The surface in question spans helices, short strands and loops, with hydrophobic side chains lying among charged ones. It belongs to a DNA replication complex GINS family protein, or possibly one domain of it, from a Candidatus Aenigmatarchaeota archaeon. All structures and binding effects here are computed, and none is measured.

Target: MAEEETITFEYIREIQREEQKIHSLSKIPEDFFDKVKVYLRHKEHLSKRKKDVDASMEMRNIRRIIEDIFNRRETKIMEQAIISVRTGIIPENLTELEKEFFEAVIDFLKRQREITINRLFGIDNKKKDEEAEEQEIEFLEDAEDFIGIDLKKYGPYHKGDIVFIPKENAQLFIKTGKAKEIEGE

Starting minibinder: QSLSESERREMIEFLRRQIRNAQYFIDQLKKSGDSDDPSDKRFIRFYEFLIEKFQEFLRQLLQ

Predicted starting complex, target first:
């Protein structure tokens, strides 16, 4: 039986420090959490045999450090999923299990947006061929970025910009005096 | 590619800006619109739901 490479407490602390240091996912071994599982089993077994206060405190500290790593990575994955839905940027340094989680979160976010939009704009199943029509307008003042009725980001825009945005959003800007319709020739 | 604290702040600012802009659209529709116009009602519901979802995401980011 091949002896598995055993990780050390110092290595786990090093991983924690790297994860605390940067906002993106740090690079960790693909089998890190599997090795942590083995490490915890061995330490738990040893802690029960020693039955002293120092062993009990050490075990609690080890568990807290491992939970910190997991929680930090989970938060980063959630944040990156929100960004990825809008930008298409895929984060680096996901483990395979974390990729499954990331993709599930993205699928959930996309599905929730589609269901919500359909419910807001129609009671019946709508054909996608009747998607929002775009209208060309000229902005009469600066405009911050906004989410259109099609869930896409538009802007920011400057006074004088001539742009295409969904007709419904365009009409609101025209109605409120922030933009004007571009006339035909 | 590493995300920085400034990128996290940009996402928070984006969500807050979108909430503010959605509320502005709602207010303008209620102020100048016909309360019985189905199109205006759909816009209001859309932006109300958008606000709810962005507030939820914002709370998650601020933890």
């Amino acid at each position: 039986m091949a002896e598995e490479e055993t990780i050390t407490f110092e290595y786990i602390r090093e991983i924690q420090r790297e994860e605390q240091k940067i906002h993106s996912l740090s690079k960790i071994p693909e089998d890190f959490f599997d090795k942590v599982k083995v490490y915890l089993r061995h330490k738990e077994h040893l802690s029960k045999r020693k039955k002293d206060v120092d062993a009990s405190m050490e075990m609690r500290n080890i568990r807290r450090i491992i939970e910190d790593i997991f929680n930090r990575r989970e938060t980063k994955i959630m944040e990156q999923a929100i960004i990825s839905v809008r930008t298409g940027i895929i984060p680096e340094n996901l483990t395979e299990l974390e990729k499954e989680f990331f993709e599930a979160v993205i699928d959930f976010l996309k599905r929730q947006r589609e269901i919500t939009i359909n419910r807001l704009f129609g009671i019946d199943n709508k054909k996608k061929d009747e998607e929002a029509e775009e209208q060309e307008i000229e902005f009469l003042e600066d405009a911050e970025d906004f989410i259109g009725i099609d869930l896409k980001k538009y802007g920011p825009y400057h006074k004088g910009d001539i742009v295409f945005i969904p007709k419904e959003n365009a009409q609101l800007f025209i109605k409120t005096g922030k933009a004007k319709e571009i006339e035909g020739e | 590619q590493s995300l920085s604290e400034s990128e996290r702040r940009e996402m928070i600012e984006f969500l807050r800006r979108q909430i503010r802009n959605a509320q502005y659209f709602i207010d303008q529709l209620k102020k100048s619109g016909d309360s019985d116009d189905p199109s205006d009602k759909r816009f209001i519901r859309f932006y109300e739901f958008l606000i709810e979802k962005f507030q939820e995401f914002l709370r998650q980011l601020l933890q």

The starting design, which has no reliably predicted pose, is the first incumbent. Each round makes substitutions in the incumbent and is compared with it.

## Round 1

With G33Q and R42M, the predicted complex seems more loosely bound. The substitutions fall in a binder loop and in helix 2, respectively. Neither design settles into a dependable pose, so contacts cannot explain the decline. The incumbent stays.

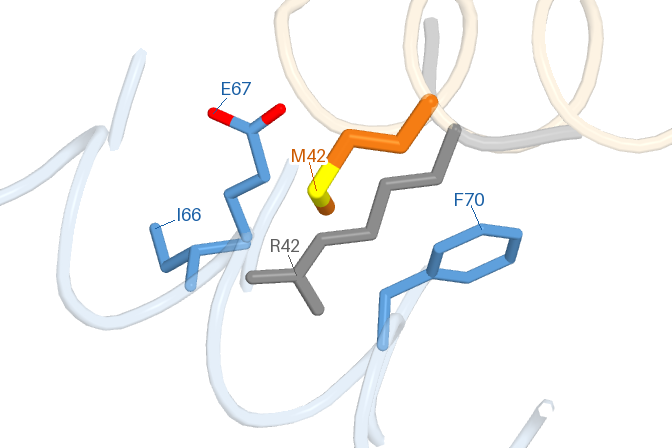
R42M near target I66, E67 and F70, with the old binder overlaid on the new pose, the old side chain gray, the new one orange and target residues blue. These views use one predicted model apiece and draw its polar contacts as dashes; the text goes by what most predictions agree on, which may be fewer bonds.

## Round 2

The binder is changed by F43L and R45F, both in helix 2. What follows for predicted binding is a large enhancement. A credible pose emerges, with binder L43 against target I149, E168 and L172. Leucine may fit this largely hydrophobic spot better than a broad ring. Binder F45 has no consistent contact in this model, but its contribution cannot be separated out. Both substitutions carry forward.

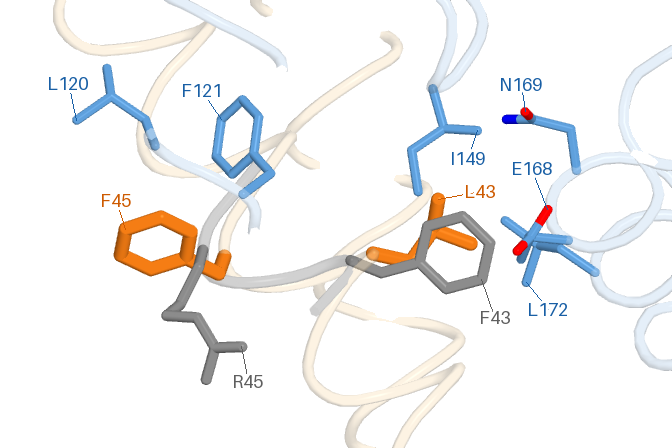
F43L and R45F with target L120, F121, I149, E168, N169 and L172.

## Round 3

Introduce S2N and M11L and the prediction shows essentially no shift in binding. Binder S2, in the N-terminal loop, only grazes target H23, while M11 in helix 1 rests on target I83. Neither replacement keeps a steady contact, and the pose moves, so those contacts seem dispensable at this stage. The incumbent stays.

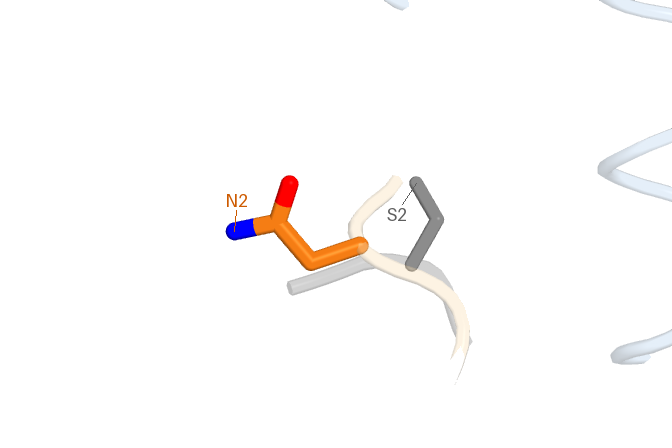
S2N, with the old binder overlaid on the new pose and no target residue close enough to draw.

## Round 4

The K41R and F57E variant is predicted to bind more strongly than the incumbent. In helix 2, position 41 stays out of steady contact. Binder F57 lies against target R86, whereas E57 forms a salt bridge with it. Pairing opposite charges plausibly outweighs the accompanying loss of binder F54's contact with target I147. Both substitutions are kept.

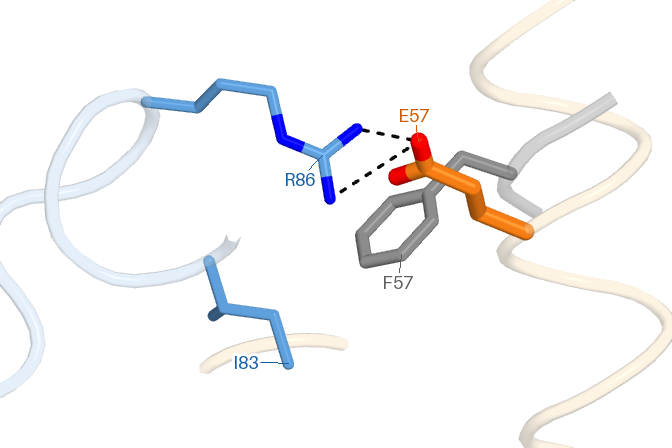
F57E with target I83 and R86.

## Round 5

In the Q28W and F46L variant, the binder's predicted hold is much weaker. In helix 1, W28 keeps the glutamine's contact with target T176 and adds K175. In helix 2, F46 spans target G148, I149 and L151, but the smaller leucine reaches only I149.

The pose shifts, and binder F25 trades target F146 for T176, while binder L43 gains target L172 and binder F54 regains target I147. These gains apparently fail to make up for poorer aromatic packing. The variant is dropped.

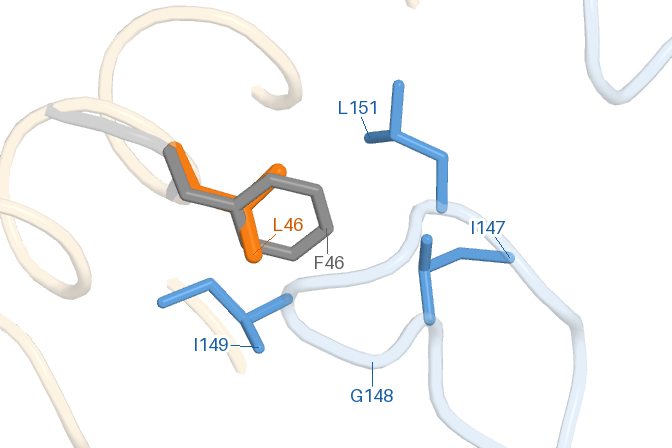
F46L with target I147, G148, I149 and L151, the old binder overlaid on the new pose.

## Round 6

With F25L and L43Y, the modelled complex seems far more loosely bound, and no reliable pose remains. Binder F25 in helix 1 sits against target F146, L172 and F173, a hydrophobic cluster that leucine may underfill. Tyrosine puts a ring back at position 43, where it could crowd target I149 and E168. Either might be responsible, and neither is kept.

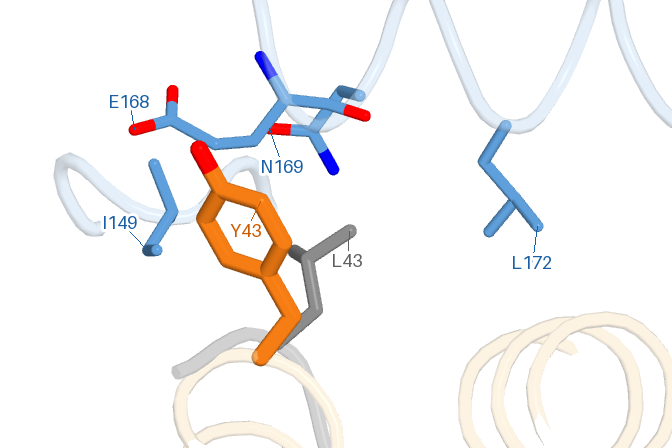
L43Y with target I149, E168, N169 and L172, the variant overlaid on the earlier pose.

## Round 7

The substitutions are L3A and Q18V. A severe impairment of predicted binding follows, and the pose becomes uncertain. Binder L3, in the N-terminal loop, covers target I83, which alanine may not reach. Binder Q18 in helix 1 hydrogen-bonds to target D145 and to the backbone of D145 and I147, while also lying against I147. Valine's side chain cannot form such bonds. The incumbent stays.

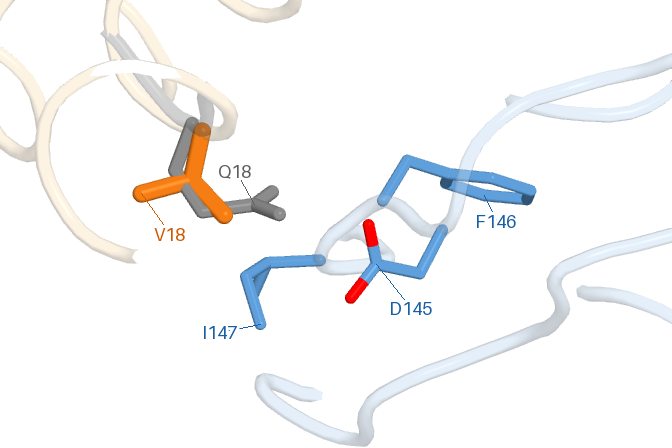
Q18V with target D145, F146 and I147, the variant overlaid on the earlier pose.

## Round 8

Introduce E10Y and L50M and the result is a steep decline in predicted binding. Position 10 in helix 1 still touches target I89, position 50 in helix 2 still touches target I147, and binder E57 adds packing on target R86. The contacts do not account for this loss. Both substitutions are discarded.

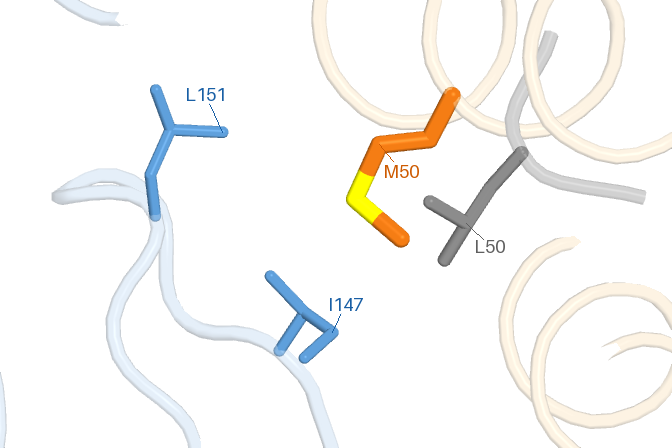
L50M with target I147 and L151.

## Round 9

The E10D and N21D variant is expected to bind far less strongly than the incumbent, and it has no trustworthy pose. Both sites are in helix 1. Aspartate shortens the side chain that meets target I89. At position 21 it removes the amide that hydrogen-bonds to the backbone of target D145 and brings negative charge toward an acidic loop, where repulsion is plausible. Neither is retained.

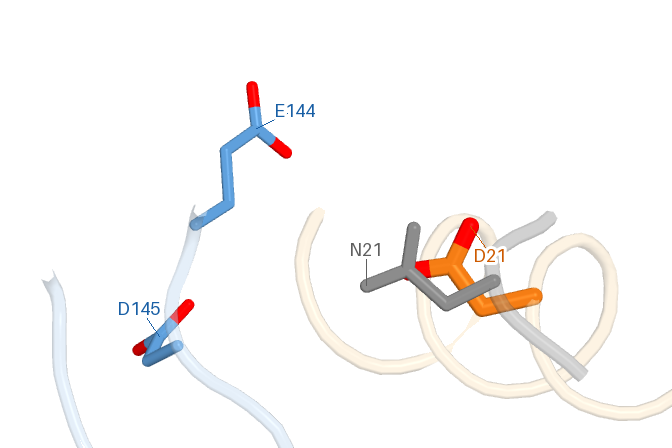
N21D with target E144 and D145.

## Round 10

In the L29F and K53E variant, the modelled hold on the target is much weaker. Position 29 in helix 1 contacts target L172 with either side chain. In helix 2, replacing K53 removes a positive charge near target R86, but E53 finds no steady partner. Relieving that repulsion ought to help, so the contacts leave the outcome unexplained. The incumbent stays.

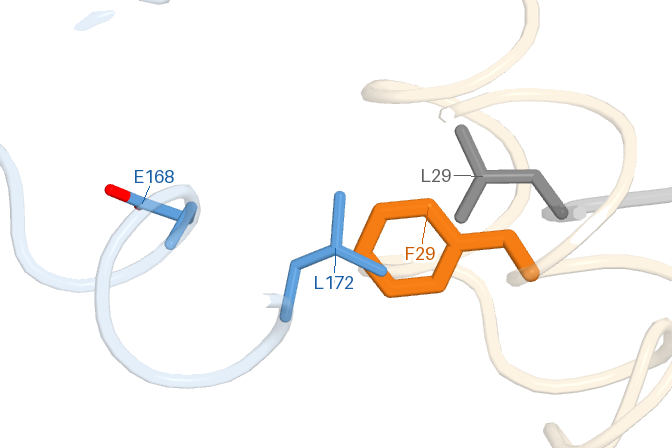
L29F with target E168 and L172.

## Round 11

With Q18M and F45R, the predicted complex seems much more loosely bound. Binder M18 lies along target D145, F146 and I147 but makes none of glutamine's hydrogen bonds. Binder F45, which in the incumbent now rests on target F121, reverts to an arginine that only brushes it. Both the polar anchoring and the ring contact may matter. The variant is rejected.

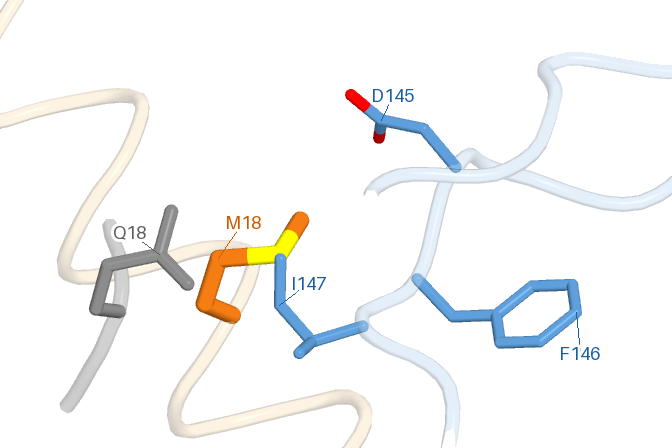
Q18M with target D145, F146 and I147.

## Round 12

The binder receives S2H and Q18N. What follows is impaired binding in the prediction. Binder H2 packs and hydrogen-bonds with target E79, more than serine's glancing touch on H23, and binder F14 picks up target I147. However, N18 hardly reaches target D145, F146 and I147. The same amide on a shorter stalk loses its hydrogen bonds, suggesting that length matters here. The incumbent stays.

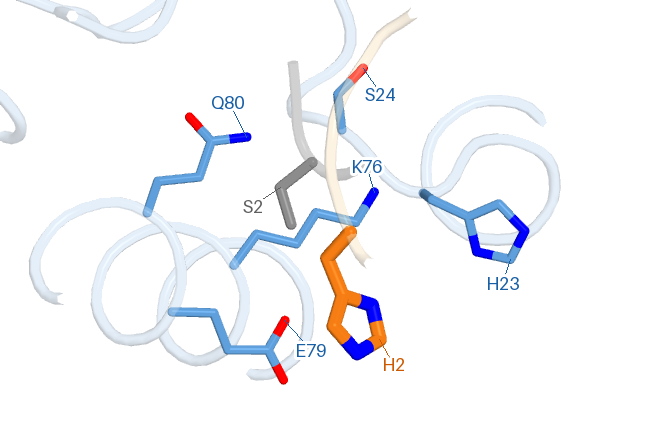
S2H with target H23, S24, K76, E79 and Q80.

## Round 13

Introduce Q1S and Y47F and predicted binding falls sharply, leaving no dependable pose. Binder Q1, at the terminus, merely skims target H23. Binder Y47 in helix 2 hydrogen-bonds to target N169 and the backbone of I147. Phenylalanine lacks the hydroxyl for those bonds, making it the likelier cause, although it is not tested alone. Both are dropped.

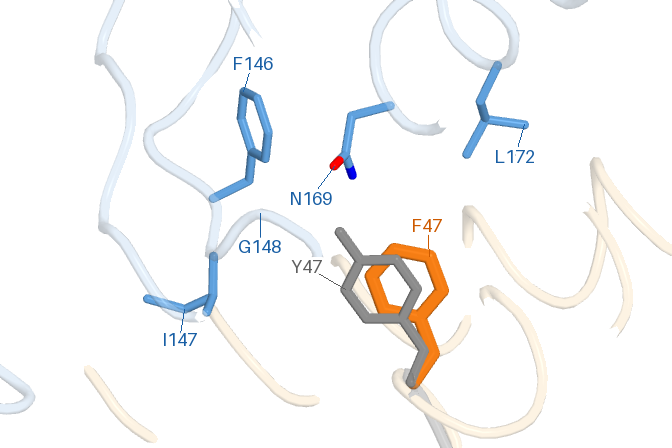
Y47F with target F146, I147, G148, N169 and L172, the variant overlaid on the earlier pose.

## Round 14

The Q18E and L29W variant seems, by prediction, to bind much less strongly than the incumbent, and its pose is unresolved. Glutamate matches glutamine's length but replaces a hydrogen-bond donor with negative charge beside target D145. Tryptophan may also be too bulky where binder L29 meets target L172. The incumbent stays.

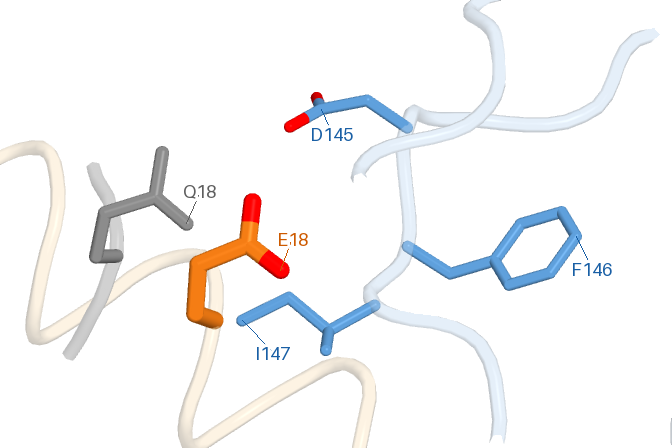
Q18E with target D145, F146 and I147.

## Round 15

In the M11L and F46M variant, the binder's computed hold is weaker. Binder position 11 keeps target I83 and exchanges T87 for I89. Binder M46 keeps target I149 and L151 and gains F121, but leaves G148. Binder S2 adds a backbone hydrogen bond with target S24.

Since M11L was in a neutral pair on an earlier incumbent, suspicion falls on position 46, where a flat ring may suit the glycine surface better than methionine or leucine. Neither substitution is kept.

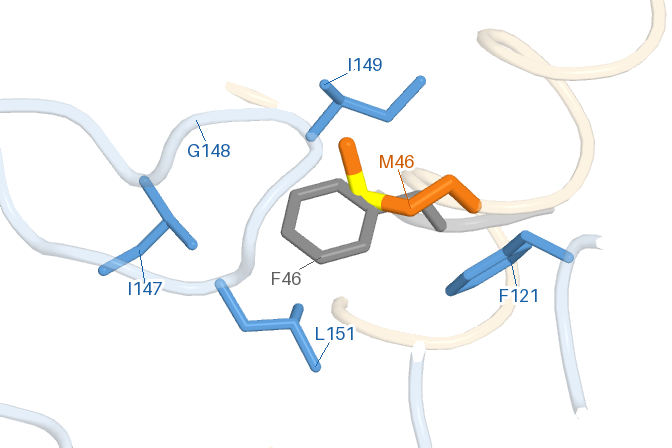
F46M with target F121, I147, G148, I149 and L151.

## Round 16

With Q1N and Y24T, the predicted complex seems more tightly bound. Binder position 1 still only grazes target H23. In helix 1, threonine gives up tyrosine's contact with target K178, while binder F54 returns to target I147. The smaller residue may let the helices seat better, though the contacts do not establish this. Both substitutions carry forward.

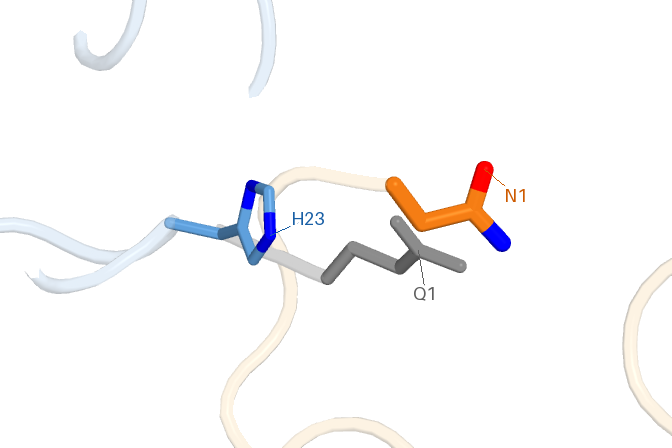
Q1N with target H23.

## What the target wants

The best design overall carries Q1N, Y24T, K41R, F43L, R45F and F57E. It has a confidently modelled interface and is predicted to bind far better than the start.

Final sequence: NSLSESERREMIEFLRRQIRNAQTFIDQLKKSGDSDDPSDRRLIFFYEFLIEKFQEELRQLLQ

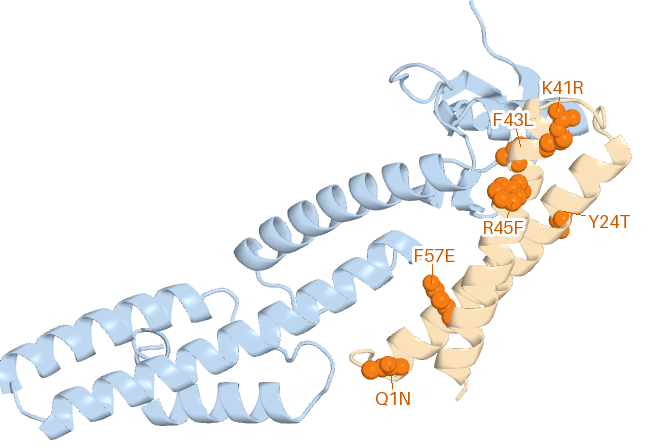
The final complex, with the target pale blue, the binder pale orange and side chains that differ from the start as orange spheres.

Because the substitutions come in pairs, preferences at single positions are inferences. The predictions favor a polar center with precise reach: binder Q18 bonding to the target backbone at D145 and I147, N21 to the backbone at D145, and the Y47 hydroxyl to target N169 and the I147 backbone.

Around it, they favor phenylalanine at binder 25 against target F146, L172 and F173, at 46 over target G148, I149 and L151, and at 45 against target F121. Leucine suits binder 29, 43 and 50, facing target L172, I149 and I147 respectively, while binder L3 and M11 cover target I83.

At the edges, the predictions favor complementary charge, notably binder E57 opposite target R86. The final model also pairs binder R17, R20, D40 and R42 with target D145, E144, K175 and E168, respectively. Binder 24 can be small and need not touch the target.

The predictions argue against acids facing target E144 and D145, shortening Q18 or removing its amide, stripping the Y47 hydroxyl, placing rings at binder 29 or 43, and giving up the rings at binder 25, 45 or 46.